# Mutating a nanobody against a limonene-1,2-epoxide hydrolase domain

Target, a limonene-1,2-epoxide hydrolase domain-containing protein from Pseudomonadota: MSANTQVVMDFVDAWNARDFDRIMSFFDEDSFYHNLPMDPVTGTAAIRGVLEAFFNSASDIDWVVHAISETADGTVLTERSDKFLINRQWMTLPVMGAFEMDGNIIRKWRDYFDLKTFESEMARVSA

Starting nanobody, numbered sequentially along the chain: QVQLQESGGGLVQPGGSLRLSCAASGTLSDIKGMGWYRQAPGKERELVASIFMEDFKLYAESVEGRFTISRDNVKNTLYLQMNSLKPEDTAMYYCRDLSEDSWGQGTQVTVSS

Co-folded model of the target and the binder:
Amino acid sequence: MSANTQVVMDFVDAWNARDFDRIMSFFDEDSFYHNLPMDPVTGTAAIRGVLEAFFNSASDIDWVVHAISETADGTVLTERSDKFLINRQWMTLPVMGAFEMDGNIIRKWRDYFDLKTFESEMARVSA
Amino acid sequence: QVQLQESGGGLVQPGGSLRLSCAASGTLSDIKGMGWYRQAPGKERELVASIFMEDFKLYAESVEGRFTISRDNVKNTLYLQMNSLKPEDTAMYYCRDLSEDSWGQGTQVTVSS
Repeated sequence: MSANTQVVMDFVDAWNARDFDRIMSFFDEDSFYHNLPMDPVTGTAAIRGVLEAFFNSASDIDWVVHAISETADGTVLTERSDKFLINRQWMTLPVMGAFEMDGNIIRKWRDYFDLKTFESEMARVSA
Repeated sequence: QVQLQESGGGLVQPGGSLRLSCAASGTLSDIKGMGWYRQAPGKERELVASIFMEDFKLYAESVEGRFTISRDNVKNTLYLQMNSLKPEDTAMYYCRDLSEDSWGQGTQVTVSS
């Protein structure tokens, strides 16, 4: 496992441990975050707002990495199931992610997921 | 630079409802993500509802099913409808552009019998 893939796995572990301060430690003012169905954000204040919204929606979090790889130029690619315990039910979102790394800092993070799948899962657990 | 002003707070009995408003001085549709935060005495501020894009909404577990965030771009106003209010919902409530690191004065919500 490369250094970059280990940092990304450590980031996933921070989510699974529900350690929000540690989650935010992977970003700085130059960090870029893009959930593709949404507009991108840059910098720790904006990133915190988006991540806090997802973090606060769930009483438990279980992100499962099914595959992880690094490209020749150092970008980390993941296939994940991001699971959130909402209203006592597990919401599961299949996600493909790309992480451009700068040491221990995530320089750019893009998550690709199907918006209709997300909306259907959220409606199911909120009913 | 868009300025946001909260209103609609007040005293309400448990089980009651309130609707908070957040009036924008500029164009609300230019704000990519908005949220409602609350701060109870002696507690940290917490994000309880957020809206991204047109209608992508997320809620804190503690308010799920009871609170509804909405946006009216014609009236240039963000809303928080609060139903089934509990004493633990007592707090100062703030609306915020999630990309900014600034806070308004807020509006007080007090839930007591």

All structures and outcomes here come from computational prediction of the interface, not from measurement.

## CDR2 and the target's hydrophobic patch

The first candidate carries F52S, F56S and L58K in CDR2. The original residues cover the target's M38, V50, A53, F54 and F118. Relative to the parent sequence, it is predicted to bind far worse. No reliable pose emerges, presumably because polar side chains cannot replace that hydrophobic packing.

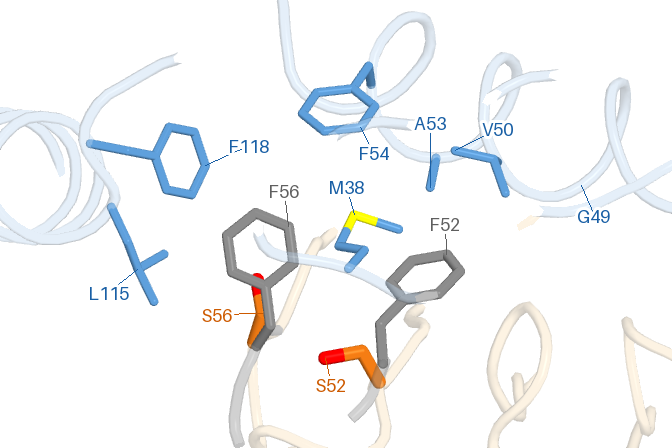
F52S and F56S overlaid on the parent pose near target M38, F54 and F118, with old side chains gray, new ones orange and target residues blue. Throughout, dashed lines are the polar contacts of just the one model drawn; only those that persist from model to model count as bonds in the text.

## The CDR loops around target M38, D39 and V50

Next come G33Y in CDR1 and S99T in CDR3. G33 has no steady contact, and S99 only grazes target A46. After these mutations, the binder is predicted to hold on much more tightly, and this becomes the parent sequence. Y33 hydrogen-bonds to the target's D39 backbone and lies against D39, V41 and V50, while T99 rests on A46. The tyrosine plausibly fills empty space, though neither mutation is tested alone.

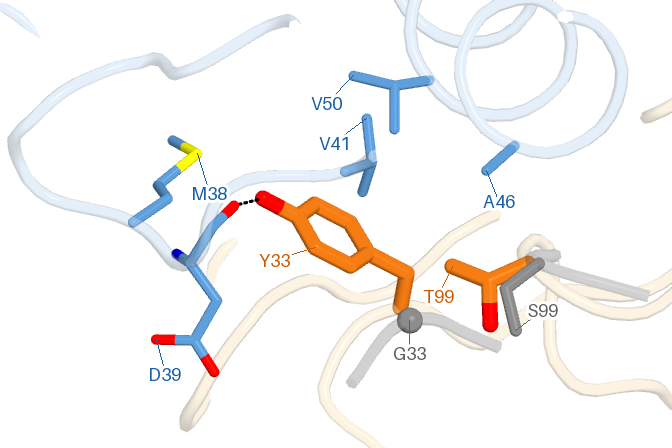
G33Y and S99T beside target D39, V41, A46 and V50.

Y33F, F56R and T99N alter the D39 hydrogen-bond partner, the ring against target M38, F54, F118 and M122, and the A46 contact. They make for a much worse predicted binder, with no trustworthy pose. Losing a hydroxyl while putting charge on a greasy surface may explain it.

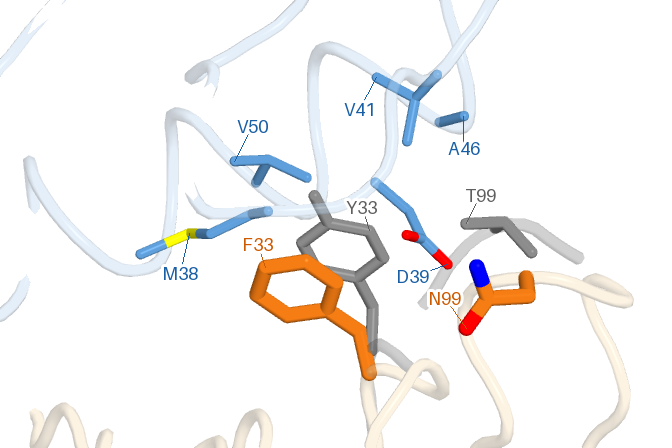
Y33F and T99N overlaid on the parent pose near target D39 and A46.

Another candidate pairs Y33F with K57P and L58M. Besides Y33's bond to target D39, this affects K57, which brushes target M122, and L58, which touches A53, F54 and M122. I'd flag it as far looser than the parent in the prediction. F33 loses the hydrogen bond and moves onto V50, A53 and F54, all of which the binder's F52 gives up. The hydroxyl may keep the two rings in their places.

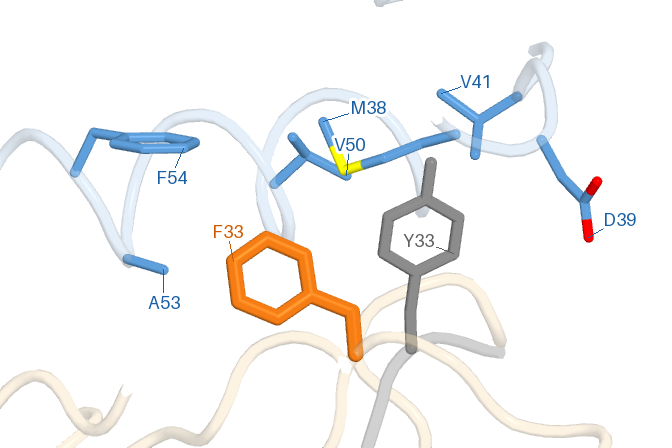
Y33F among target D39, V50, A53 and F54.

F52Y and F56S change the rings that share target M38 and F54. With both present, the predicted hold loosens sharply. The pose shifts: Y52 leaves V50 and A53, S56 keeps only F118, and Y33 loses its hydrogen bond. Serine is probably too small and polar here, and the added hydroxyl at 52 may fit poorly.

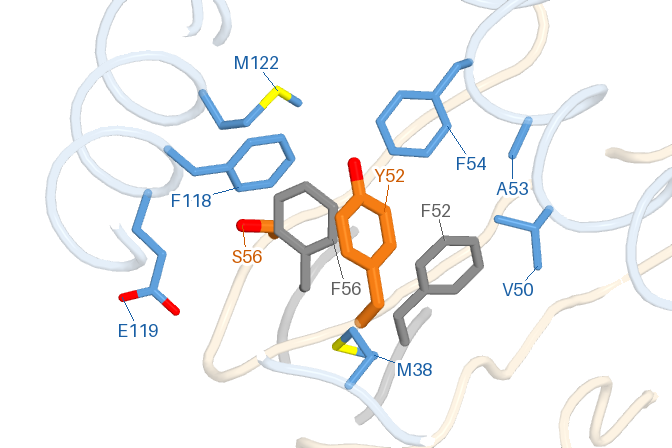
F52Y and F56S near target M38, F54 and F118.

Y33L, F52Y and T99L replace residues touching target D39, V41 and V50 (Y33), M38, V50, A53 and F54 (F52), and A46 (T99). Relative to the parent, this is expected to bind far worse. L99 adds V41, but L33 retains only V50 and Y52 only M38, suggesting that extra CDR3 packing cannot offset a weakened center.

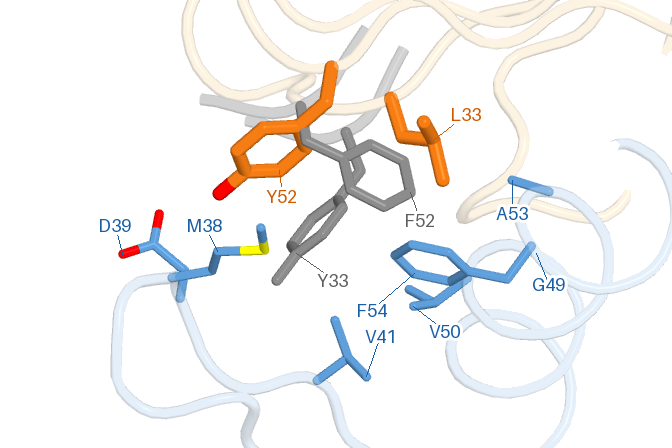
Y33L and F52Y near target M38, D39 and V50.

Y33D and L98R put charges in place of the D39-bound tyrosine and a CDR3 leucine lying over target G49. Afterward, the binder is expected to hold on much more loosely. Its placement is uncertain, but aspartate beside the target's acidic D39 and nonpolar valines is a likely mismatch.

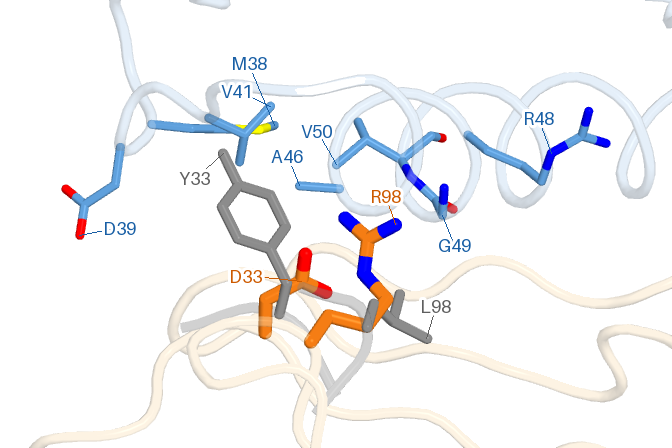
Y33D and L98R overlaid on the parent pose near target D39 and G49.

Y33V and F56L trade the rings at target D39 and F118 for aliphatic side chains. Together they make for a much worse binder in the prediction. V33 hardly reaches V50, and L56 keeps F54 and F118 but loses M38 and M122. Reduced reach is a plausible cause.

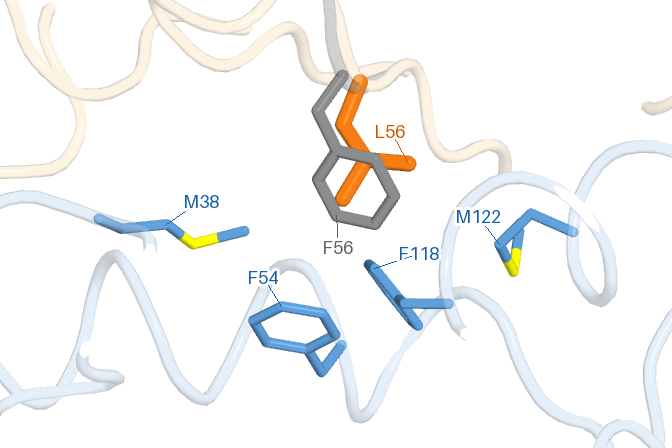
F56L beside target M38, F54, F118 and M122.

Y33T, S50A, F52L and Y59F change both rings over target V50, plus CDR2 residues that skim A53 (S50) and N56 and S57 (Y59). I'd flag this one for a much looser predicted hold. With no dependable pose, I suspect the lost rings more than the subtle peripheral changes.

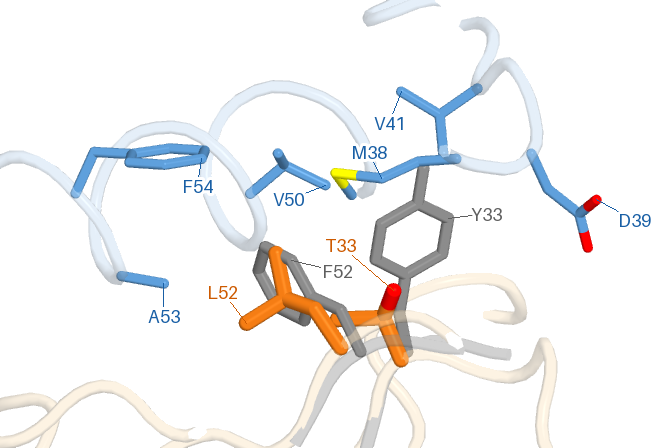
Y33T and F52L near target M38, D39 and V50.

Y33G, F52M and L98Y remove the same two rings and add one over target G49. With these in place, the modelled hold weakens greatly. G33 merely grazes M38, and M52 keeps M38 and F54 but loses V50 and A53. Y98 reaches V50, apparently too little compensation.

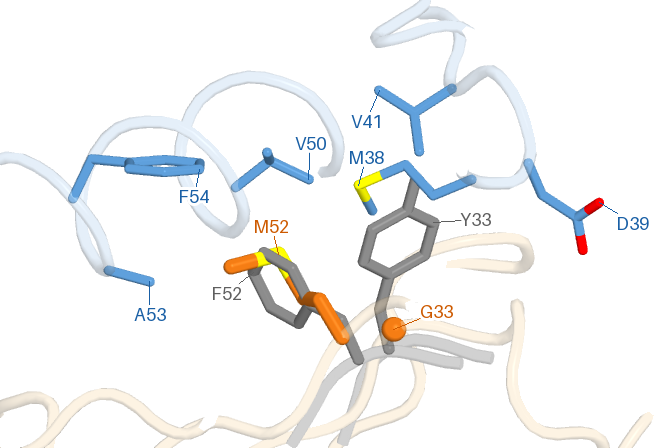
Y33G and F52M near target M38, V50 and F54.

Y33F and L58F remove the hydroxyl at target D39 and enlarge the residue against A53, F54 and M122. Relative to the parent, this is predicted to bind worse. The nanobody docks differently, with F33 against target I86 and M122, and F58 against E119, M122 and A123, so this says little about either ring's fit in the original site.

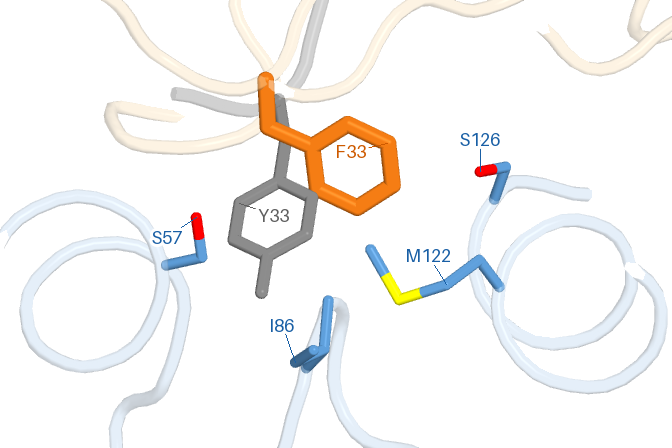
Y33F near target I86 and M122, with the parent overlaid on the new pose.

Y33R, S50R, F52V and Y59R replace the rings over target V50 and the light contacts at A53, N56 and S57. After these mutations, the predicted grip is much looser, and no convincing complex forms. Crowding arginines around a largely nonpolar surface while shrinking F52 probably costs too much.

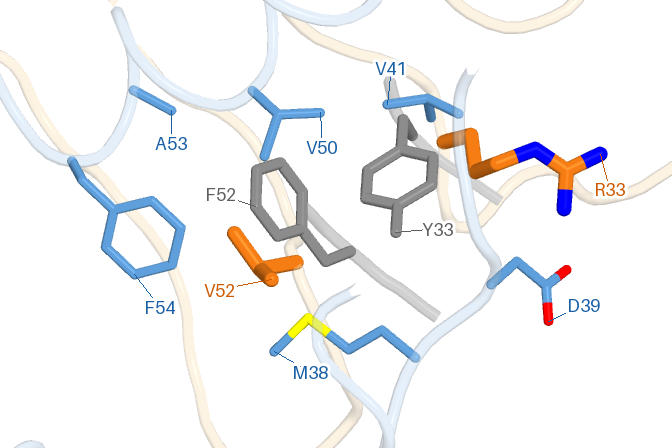
Y33R and F52V overlaid on the parent pose near target D39, V50 and F54.

## CDR2 between target F54 and M122

S50D, F52L, F56I and L58E rework the residues facing target M38, V50, A53, F54, F118 and M122. They make for a far worse predicted binder, without a reliable pose. Burying acids near A53, next to the target's own E52, is a possible reason, as is losing the ring at binder position 52.

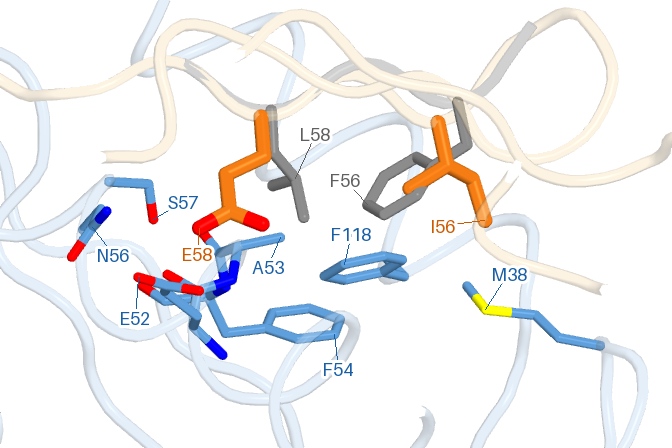
F56I and L58E overlaid on the parent pose near target A53, F54 and F118.

The next candidate has K32Q, F56I and K57I. K32 leans on target D39, F56 spans M38, F54, F118 and M122, and K57 brushes M122. I'd flag it as tighter in the prediction, and it becomes the parent sequence. Q32 hydrogen-bonds to the D39 backbone, I56 sits against F118 and E119, and I57 still only grazes M122. The added bond may help, even as binder D55 comes close to the like-charged target E119. Position 56 evidently can do without a ring.

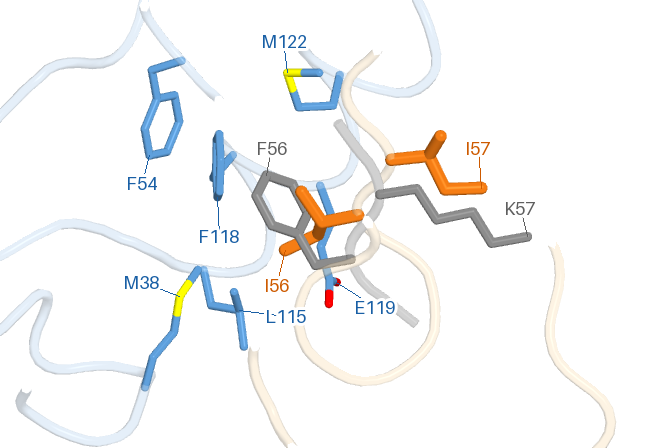
F56I and K57I near target F118, E119 and M122.

## The central rings and the interface rim

Y33W, F52Y and D101F alter the rings covering target M38 and V50, plus a CDR3 residue touching A45. With them present, the hold is predicted to loosen greatly. No pose is dependable; perhaps the enlarged rings crowd each other.

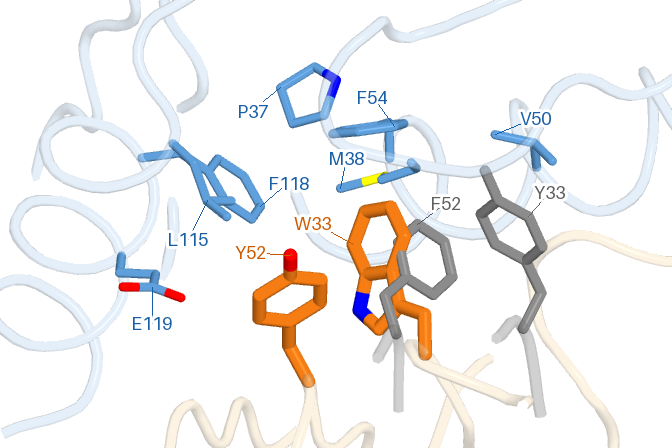
Y33W and F52Y near target M38, V50 and F54.

Y33W, D55L and I57M change the tyrosine bound to target D39, the acid near E119 and the slight M122 contact. Relative to the parent, this is predicted to bind far worse, again without a credible pose. Any relief of charge repulsion seems outweighed, possibly by tryptophan's bulk and missing hydroxyl.

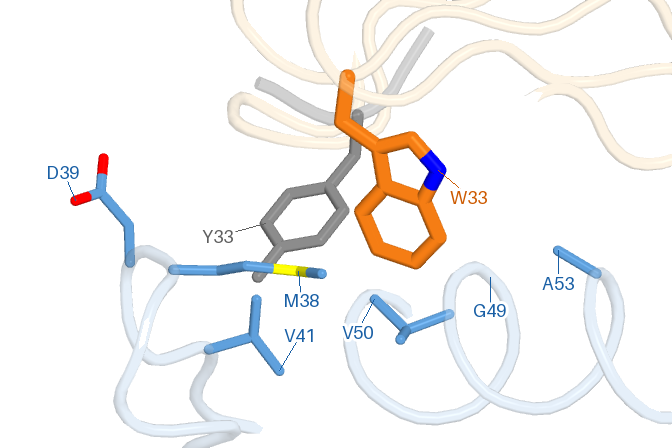
Y33W overlaid on the parent pose near target M38, D39 and V50.

M34I, M53L, L58M and E100S come next. M34 and E100 make no steady contact, M53 touches target M38 and L115, and L58 touches A53, F54, S57 and M122. After these mutations, the binder is predicted to hold on more tightly, and they are kept. L53 and M58 have the same partners as before, I34 and S100 still have none, and binder D101 loses target A45. The contacts don't explain the gain.

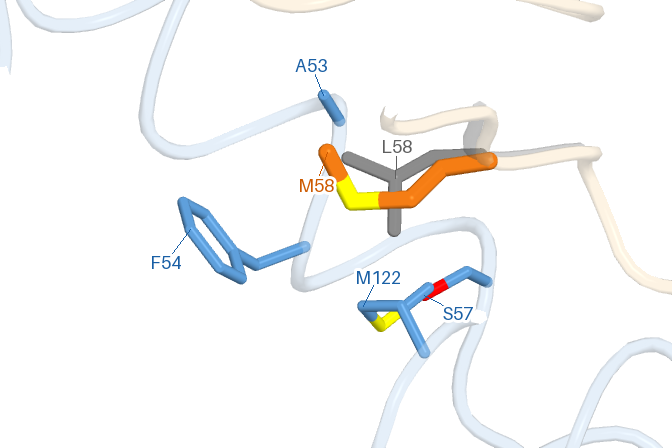
L58M beside target A53, F54, S57 and M122.

## What the target wants

That last candidate is the best overall, with a confident modelled interface and much better predicted binding than the start.

Its sequence: QVQLQESGGGLVQPGGSLRLSCAASGTLSDIQYIGWYRQAPGKERELVASIFLEDIIMYAESVEGRFTISRDNVKNTLYLQMNSLKPEDTAMYYCRDLTSDSWGQGTQVTVSS

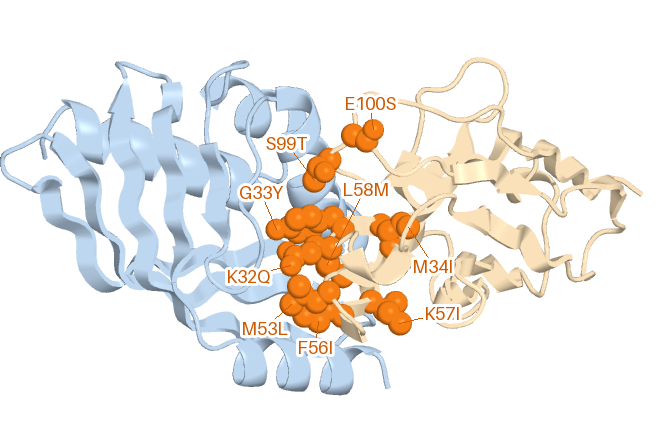
The final complex, with the target pale blue, the binder pale orange and side chains that differ from the start as orange spheres.

The predictions favor tyrosine at binder position 33, where the ring covers target M38 and V50 while the residue hydrogen-bonds to the D39 backbone, and phenylalanine at 52, against M38, V50, A53 and F54. Every candidate replacing either is predicted to do worse, though each also carries other mutations.

Around that core, they favor glutamine at 32 for another bond to D39, and nonpolar side chains at 53, 56 and 58 facing the target's M38, F54, L115, F118 and M122. In CDR3, L98 lies over target G49 and T99 against V41 and A46. Framework L47 and E61 add backbone hydrogen bonds with target N56.

The predicted pattern argues against charged or small polar residues at 33, 52, 56 and 58, and against shrinking or enlarging the two central rings.